The target is a disease resistance N-terminal domain-containing protein from Olea europaea subsp. europaea.

Target sequence: MGIENIYLGHFFTILLEKLSSSELLEFLRRLGIEALQEELRTTMLMIKAVLTDVENKQRGKLVSKWLRDLQSSAYKLDELVDRVIKNPSPKKNEAAPTASKLRNISSRLEVLSKEISKLDLVENVTMAPYRTGEMFQMASFME

Starting minibinder sequence: MKEEDKKYLKELLKVAEKALKAGDNKELDKTHKEILKFLKKNDPKLYKLIVKELKLVKPYAGPNYRASAMDVFTINIKAAINQ

The predicted pose of the binder on its target:
């Protein structure tokens, strides 16, 4: 489990680079769903941000299930994105099933990102006020 | 994006990455600020995207917010450079 989290972080870095590829962007543009690329990338960035803390905590049944569901979805996403990168201009009847699968995976990943706040072991994730010191530094930096 | 701008952004990413590895938070924050200042003037669309994602990621990042911020800068700038 600890070793798997380290590899999962590296896997997510590679997957994020694939999600930002021109091949995937071109594929989604041709189908009129370019926004899906940004949605997938943003969701994966949010999930990756919490993974380091998850690997440093004692894992209960809910966290272990969350990690398995995340791995399953990310593995399927990686497979689909690799398929698109290898053939970014497929025929319409080949493209539509892949696009549908990408939308389904995006929805599953969004559910997982919302479940982060329910994980008892992830102390730095809240839906409400964030840690004041860190928020003030980042907000000032962004201004 | 101009080749000159790509070169400058690549150099700033290298400086930020080195600062992150060294634990030099002052240099890292300074370099991230410099990237944002440059993008606000020279690529407002990319600037707005990065700022949006930094705000979205920050609540989930906690004590790792600088590493998460580095991810946002790196992924988006590399994508823009390669297009």
């Amino acid at each position: 489990m600890g070793i798997e989290n380290i590899y999962l972080g590296h896997f997510f870095t590679i997957l994020l680079e694939k999600l930002s590829s021109s091949e995937l962007l071109e594929f989604l543009r041709r189908l009129g769903i370019e926004a899906l690329q940004e949605e997938l990338r943003t969701t994966m960035l949010m999930i990756k941000a919490v993974l380091t803390d998850v690997e440093n905590k004692q894992r209960g049944k809910l966290v272990s299930k969350w990690l398995r569901d995340l791995q399953s979805s990310a593995y399927k996403l990686d497979e689909l994105v690799d398929r698109v990168i290898k053939n970014p201009s497929p025929k319409k009847n080949e493209a539509a099933p892949t696009a549908s699968k990408l939308r389904n995976i995006s929805s599953r990943l969004e559910v997982l990102s919302k479940e982060i706040s329910k994980l008892d072991l992830v102390e730095n994730v809240t839906m409400a006020p964030y840690r004041t010191g860190e928020m003030f530094q980042m907000a000032s930096f962004m201004e | 994006m101009k080749e000159e701008d790509k070169k400058y952004l690549k150099e700033l990413l290298k400086v930020a990455e080195k600062a992150l590895k060294a634990g030099d938070n002052k240099e890292l924050d300074k370099t991230h600020k410099e990237i944002l200042k440059f993008l606000k003037k020279n690529d407002p669309k990319l600037y707005k995207l990065i700022v949006k994602e930094l705000k979205l990621v920050k609540p989930y990042a906690g004590p790792n917010y600088r590493a998460s911020a580095m991810d946002v800068f790196t992924i988006n700038i590399k994508a823009a450079i390669n297009q």

All the structures and binding effects described here are predicted by computation, not measured.

## Glu53→Gln

Glu53, in the binder's third helix, forms a salt bridge with target Arg41 and a hydrogen bond with Thr42, but also lies close to the like charge of Glu38. When Glu53→Gln is introduced, the complex is predicted to be much tighter.

The pose shifts, and Gln53 keeps the hydrogen bond to Thr42. An amide offers nearly the same reach without the charge, so relieving the repulsion from Glu38 probably outweighs losing the salt bridge. This variant becomes the parent sequence, the design on which further swaps are made.

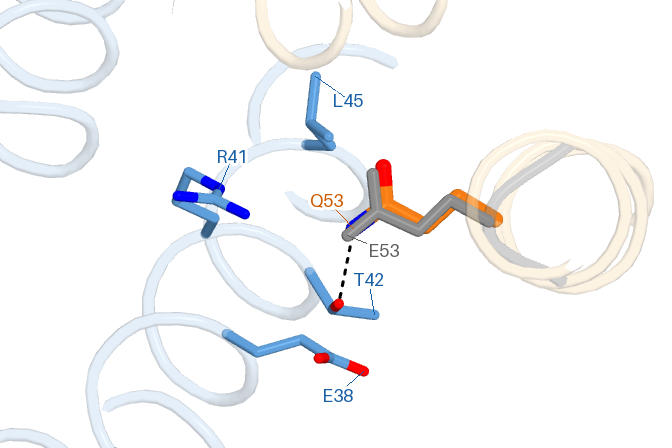
Glu53→Gln beside Glu38, Arg41, Thr42 and Leu45, with the old side chain in gray, the new one in orange and target residues in blue. Each close-up shows one of several predicted models, with close polar atoms joined by dashes; the description keeps to bonds found in a majority of the models.

## Ser68→Ala/Ile75→Phe

Both swaps fall in the binder's fourth helix, where Ser68 grazes target Ala49 and Ile75 rests on Leu16. In this variant, the binder's modelled hold on the target is stronger.

Ala68 still only grazes Ala49, whereas Phe75 spreads across Thr13, Leu16 and Glu17, with a backbone hydrogen bond to Ser20. The pose shifts again: binder Asn76 engages Arg41 and Lys78 pairs with Glu17, while the Lys52 salt bridge to Glu38 and the Val72 packing on Leu45 are lost. The broad ring is a plausible source of the gain, though the swaps are not separated here. Both carry forward into the parent sequence.

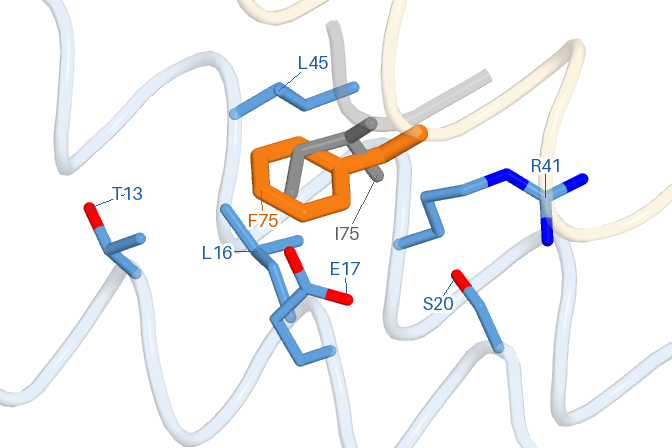
Ile75→Phe with target Thr13, Leu16, Glu17, Ser20, Arg41 and Leu45.

## Phe75→Glu

The binder's Phe75 ring covers target Thr13, Leu16 and Glu17. The Phe75→Glu variant is expected to bind far more weakly than the parent sequence.

Glu75 retains contact with Leu16 and makes a backbone hydrogen bond with Arg41, but loses Thr13, Glu17 and Ser20. Binder Asn82 also releases Ser20. A carboxylate is probably a poor substitute for a ring on this partly nonpolar patch, particularly near the acidic Glu17. Phe75 stays.

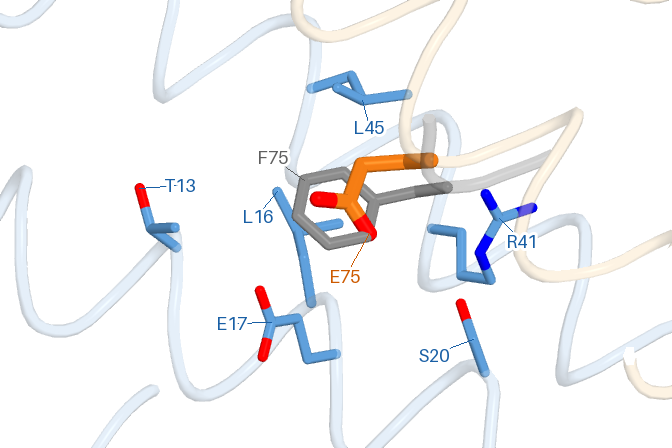
Phe75→Glu among target Thr13, Leu16, Glu17, Ser20, Arg41 and Leu45.

## Val57→Ile

Val57, on the binder's third helix, sits against target Leu45 and Met46. Changing it to isoleucine leaves the predicted hold neither tighter nor looser.

Ile57 leans on Ala49 instead, and binder Val72 picks up Leu45. The extra carbon seems to redistribute the hydrophobic packing without adding to it, and the parent sequence keeps valine.

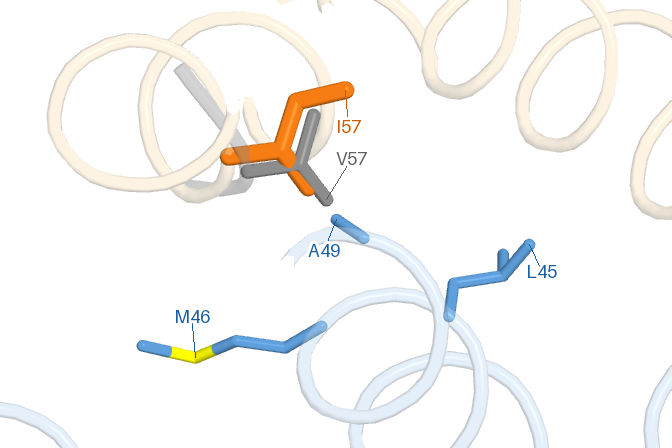
Val57→Ile near target Leu45, Met46 and Ala49, with the old binder laid onto the new pose.

## Pro59→Asp/Phe75→Leu

Binder Pro59, in the third helix, has no lasting contact with the target, while Phe75 lies over Thr13, Leu16 and Glu17. When both swaps are introduced, the computed complex is much weaker.

Asp59 makes a backbone hydrogen bond with target Arg131. Leu75 keeps Leu16 but turns toward Arg41 and Leu45, and the binder loses the Lys78 salt bridge to Glu17 and the Ala79 contact with Ser20. The fourth helix may be less well seated without its ring, although Asp59 could share the blame. Neither swap is kept.

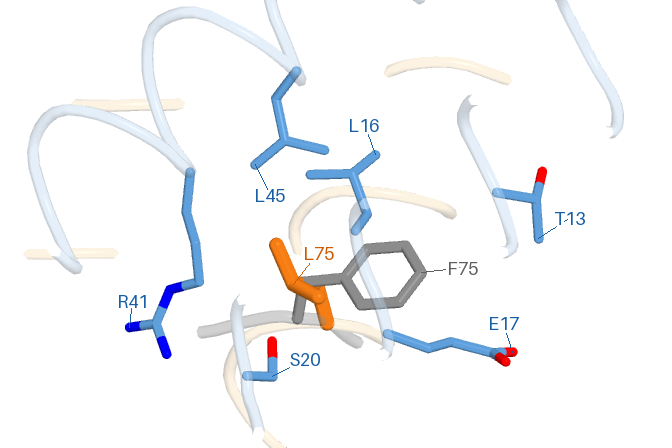
Phe75→Leu with target Thr13, Leu16, Glu17, Ser20, Arg41 and Leu45.

## Lys33→Glu

Lys33, in the binder's second helix, lies against target Phe141. In the Lys33→Glu variant, the predicted hold is essentially unchanged.

Glu33 only brushes Ser140, and binder Lys58 stops packing on Met135. That the charge can be reversed so cheaply suggests a peripheral position. The parent sequence stands.

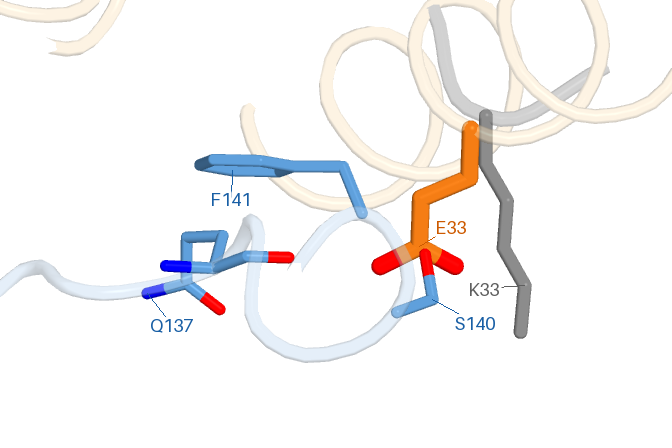
Lys33→Glu beside target Gln137, Ser140 and Phe141.

## Lys33→Ala

This swap trims the same binder lysine, which touches target Phe141, down to a methyl group. The variant is expected to bind on par with the parent sequence.

Ala33 still reaches Phe141, though binder Leu36 loses Met142. Taken with the glutamate result, this implies that neither the length nor the charge of Lys33 matters much. With nothing gained, lysine remains.

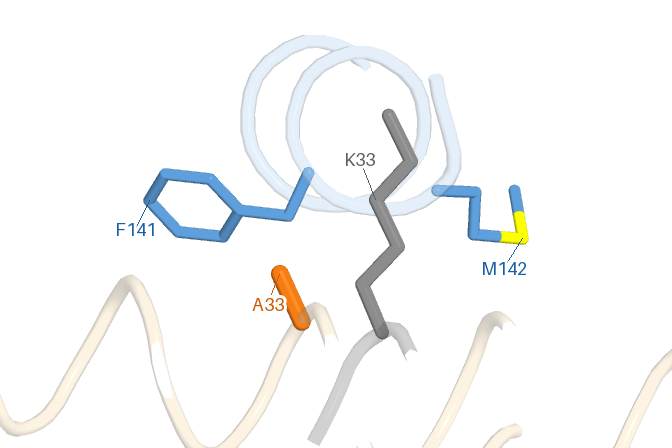
Lys33→Ala next to target Phe141 and Met142.

## Gln53→Gly

Binder Gln53 both packs against target Thr42 and hydrogen-bonds to it. Replacing it with glycine loosens the modelled hold.

Gly53 makes no persistent contact, and the binder also loses the packing of Val57 on Met46 and of Asn76 on Arg41. Simply being uncharged is apparently not enough at this position: the amide seems to contribute, and glycine may also destabilize the helix. Gln53 is retained.

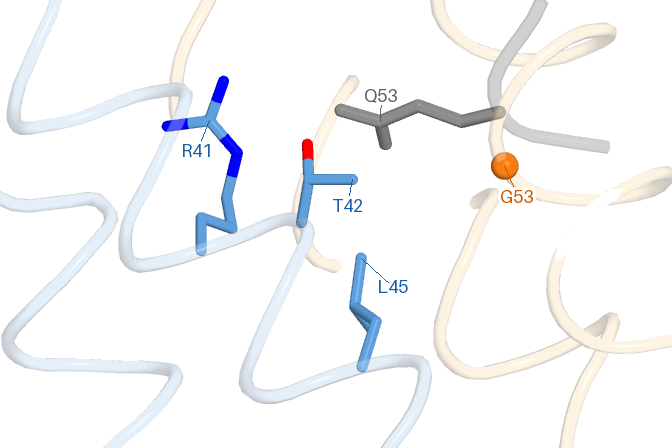
Gln53→Gly near target Arg41, Thr42 and Leu45.

## Ala61→Ser/Val72→Pro

Ala61, at the end of the binder's third helix, lightly touches target Ala49 and Asp53, and Val72 in the fourth helix skims Leu45. With these swaps introduced, the complex is predicted to be weaker.

Ser61 has no stable contact, while Pro72 settles onto Leu45. Binder Gln53 and Asp71 also gain Leu45, but Asp71 stops packing on Lys48 and Val57 leaves Met46. Proline lacks the backbone NH that a helix needs, so distortion could outweigh the new packing, though the serine's part is unresolved. Both swaps are dropped.

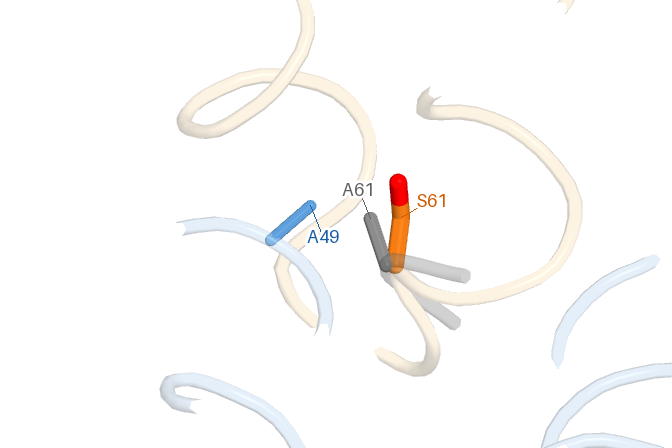
Ala61→Ser beside target Ala49.

## Tyr60→Glu

Tyr60, late in the binder's third helix, lies on a hydrophobic surface formed by target Met46, Val50 and Ile116. In the Tyr60→Glu variant, the computed hold is weaker.

Glu60 loses Met46 and makes only glancing contact with Val50, Ile116 and Val122. A smaller, charged side chain probably covers this surface poorly and is costly to shield from water. The parent sequence keeps its tyrosine.

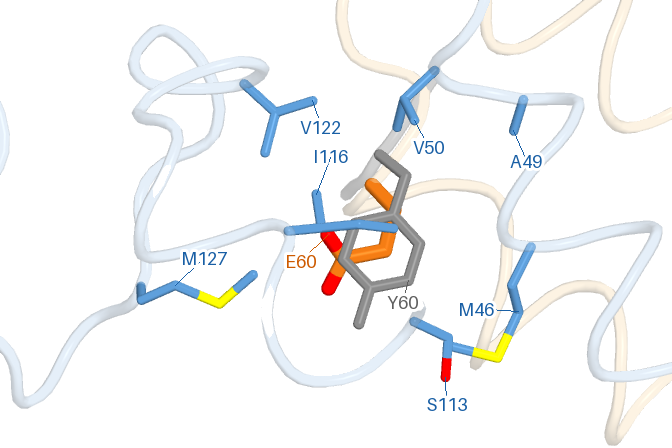
Tyr60→Glu among target Met46, Ala49, Val50, Ser113, Ile116, Val122 and Met127.

## Tyr65→Phe/Phe75→Met

Tyr65, at the start of the binder's fourth helix, rests on target Met138, and Phe75 spans Thr13, Leu16 and Glu17. This variant is predicted to bind more weakly than the parent sequence.

Phe65 holds Met138 and adds Met142. Met75 keeps Leu16 and Glu17 but gives up Thr13 and Ser20, and neighbouring binder Asn76 lets go of Arg41 entirely. Flexible methionine may replace the flat ring only in part, but the loss cannot be assigned to either swap alone. Neither carries forward.

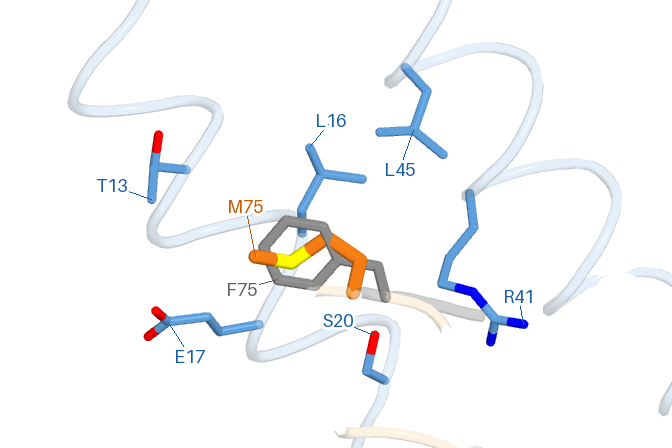
Phe75→Met with target Thr13, Leu16, Glu17, Ser20, Arg41 and Leu45.

## Leu54→Phe/Phe75→Pro

Leu54, in the binder's third helix, contacts target Met142, while Phe75 occupies the patch around Leu16. The predicted effect of changing both is a far looser hold.

Phe54 still meets Met142, but Pro75 hardly reaches Leu16 and Ser20. Binder Asn82 loses its hydrogen bond to Ser20, and Gln53 no longer packs on Thr42. Proline removes the aromatic surface and may bend the helix, making it the likelier cause, although Phe54 is not tested alone. The parent sequence is unchanged.

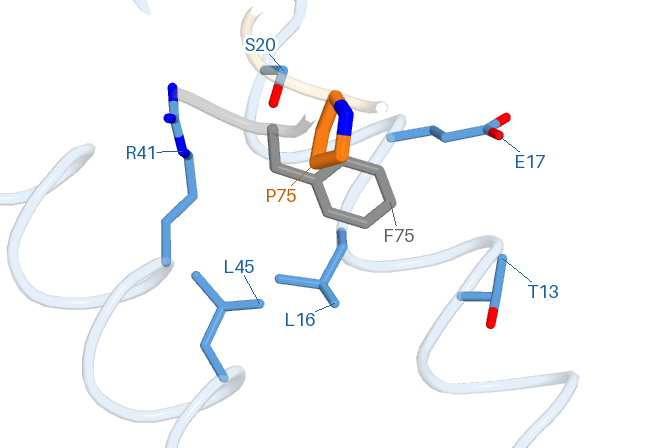
Phe75→Pro near target Thr13, Leu16, Glu17, Ser20, Arg41 and Leu45.

## Leu56→Met

Leu56, in the binder's third helix, leans on target Met46. When Leu56→Met is introduced, the modelled complex is about as tight as before.

Met56 keeps Met46 and extends to Thr42, while binder Phe75 slips off Thr13. Either nonpolar side chain appears adequate here, and leucine stays.

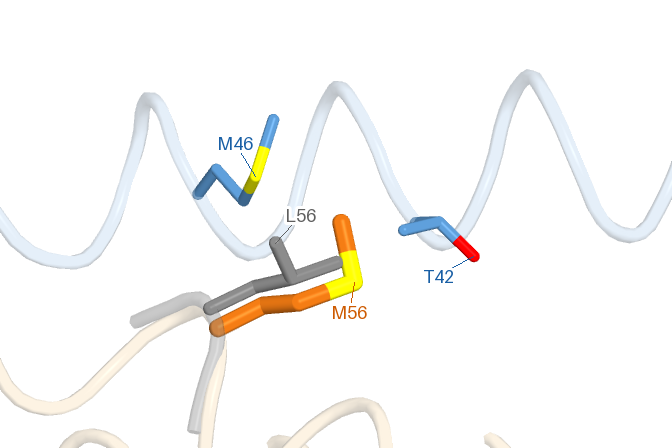
Leu56→Met beside target Thr42 and Met46.

## Leu36→Ile/Gln53→Tyr

Leu36, in the binder's second helix, packs against target Met142, and Gln53 is hydrogen-bonded to Thr42. In this variant, the predicted hold is much weaker.

Ile36 only skims Phe141 and Met142. Tyr53 preserves a hydrogen bond to Thr42 and lies against Glu38, Thr42 and Leu45, yet binder Leu49 loses Glu38 and Asn76 stops packing on Arg41. The new tyrosine contacts do not explain the drop. Its bulk may crowd its neighbours, or the branched isoleucine may fit badly. Both swaps are discarded.

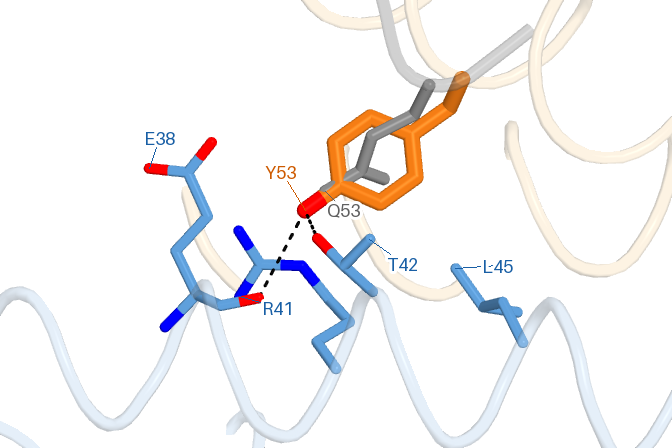
Gln53→Tyr among target Glu38, Arg41, Thr42 and Leu45.

## Asn64→Pro

Asn64, in the loop between the binder's third and fourth helices, hydrogen-bonds to target Asp53. The Asn64→Pro variant is expected to bind far more weakly than the parent sequence.

The prediction finds no reliable placement for this binder, so its contacts cannot be read. Proline cannot donate the hydrogen bond, and directly after binder Pro63 it may force the loop into an unsuitable shape, but this remains conjecture. Asn64 is kept.

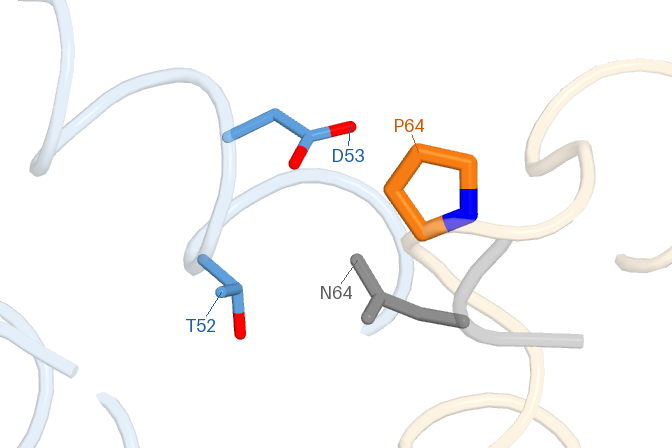
Asn64→Pro near target Thr52 and Asp53, with the variant laid onto the earlier design's pose.

## Ala69→Lys

Ala69, on the binder's fourth helix, is just within reach of target Met138. Putting lysine here neither tightens nor loosens the computed hold.

Lys69 finds no consistent partner. The pose shifts, and binder Lys33 and Lys58 lose their packing on Phe141 and Met135, which again suggests that those contacts are dispensable. The parent sequence retains alanine.

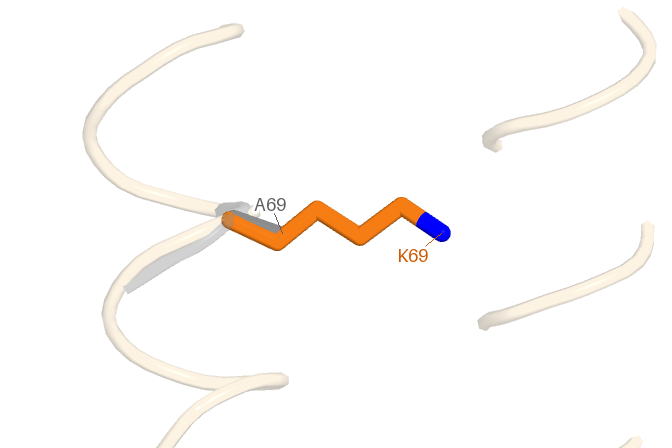
Ala69→Lys, with the old binder laid onto the new pose and no target residue close enough to draw.

## Asn64→Ser/Phe75→Leu

Binder Asn64 bonds to target Asp53, and Phe75 covers Thr13, Leu16 and Glu17. When both are swapped, the complex is predicted to be much weaker.

Ser64 touches Thr52 but lacks the bond to Asp53. Leu75 again lies on Leu16, Arg41 and Leu45, and binder Lys78 again loses its salt bridge to Glu17. The same rearrangement in both leucine variants points toward position 75, though the shorter loop side chain may add to the cost. Neither swap is adopted.

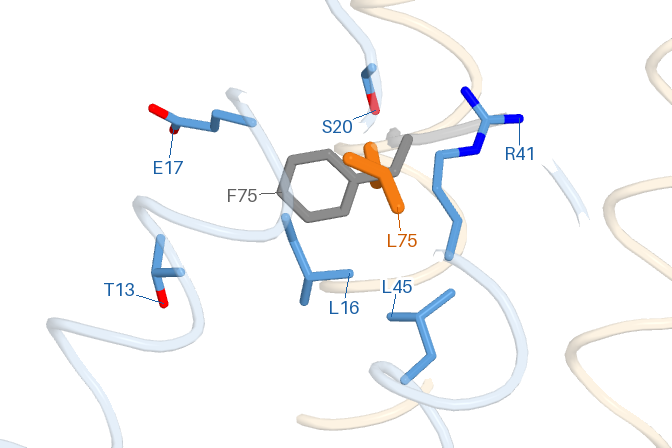
Phe75→Leu beside target Thr13, Leu16, Glu17, Ser20, Arg41 and Leu45.

## What the target wants

The best design is Glu53→Gln/Ser68→Ala/Ile75→Phe. It is predicted to bind far better than the starting minibinder, and its interface is modelled with confidence.

Final sequence: MKEEDKKYLKELLKVAEKALKAGDNKELDKTHKEILKFLKKNDPKLYKLIVKQLKLVKPYAGPNYRAAAMDVFTFNIKAAINQ

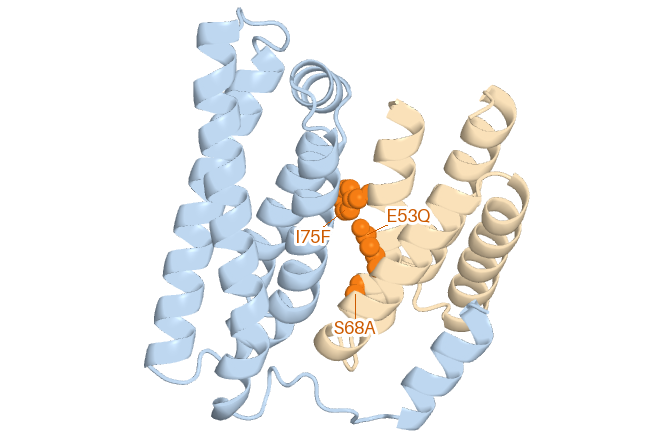
The whole final complex, with the target in pale blue, the binder in pale orange and the side chains that differ from the start as orange spheres.

The predictions favor a binder whose third and fourth helices carry most of the interface. Position 53 does best with a neutral amide that can hydrogen-bond to target Thr42 without bringing negative charge near Glu38. Position 75 favors phenylalanine over target Thr13, Leu16 and Glu17, supported by binder Asn76 on Arg41 and Lys78 on Glu17. Every variant that replaces this ring fares worse, although only glutamate is tested alone.

Tyrosine at binder position 60 suits the hydrophobic surface of target Met46, Val50 and Ile116, and asparagine at 64 links the loop to target Asp53. Positions 56 and 57 accept similar nonpolar side chains, while 33 and 69 tolerate the charge changes tried without any predicted benefit.

The models argue against glutamate at 53, 60 or 75, glycine at 53 and proline at 64. Proline within the fourth helix and tyrosine at 53 also look unfavorable, though they appear only alongside other swaps.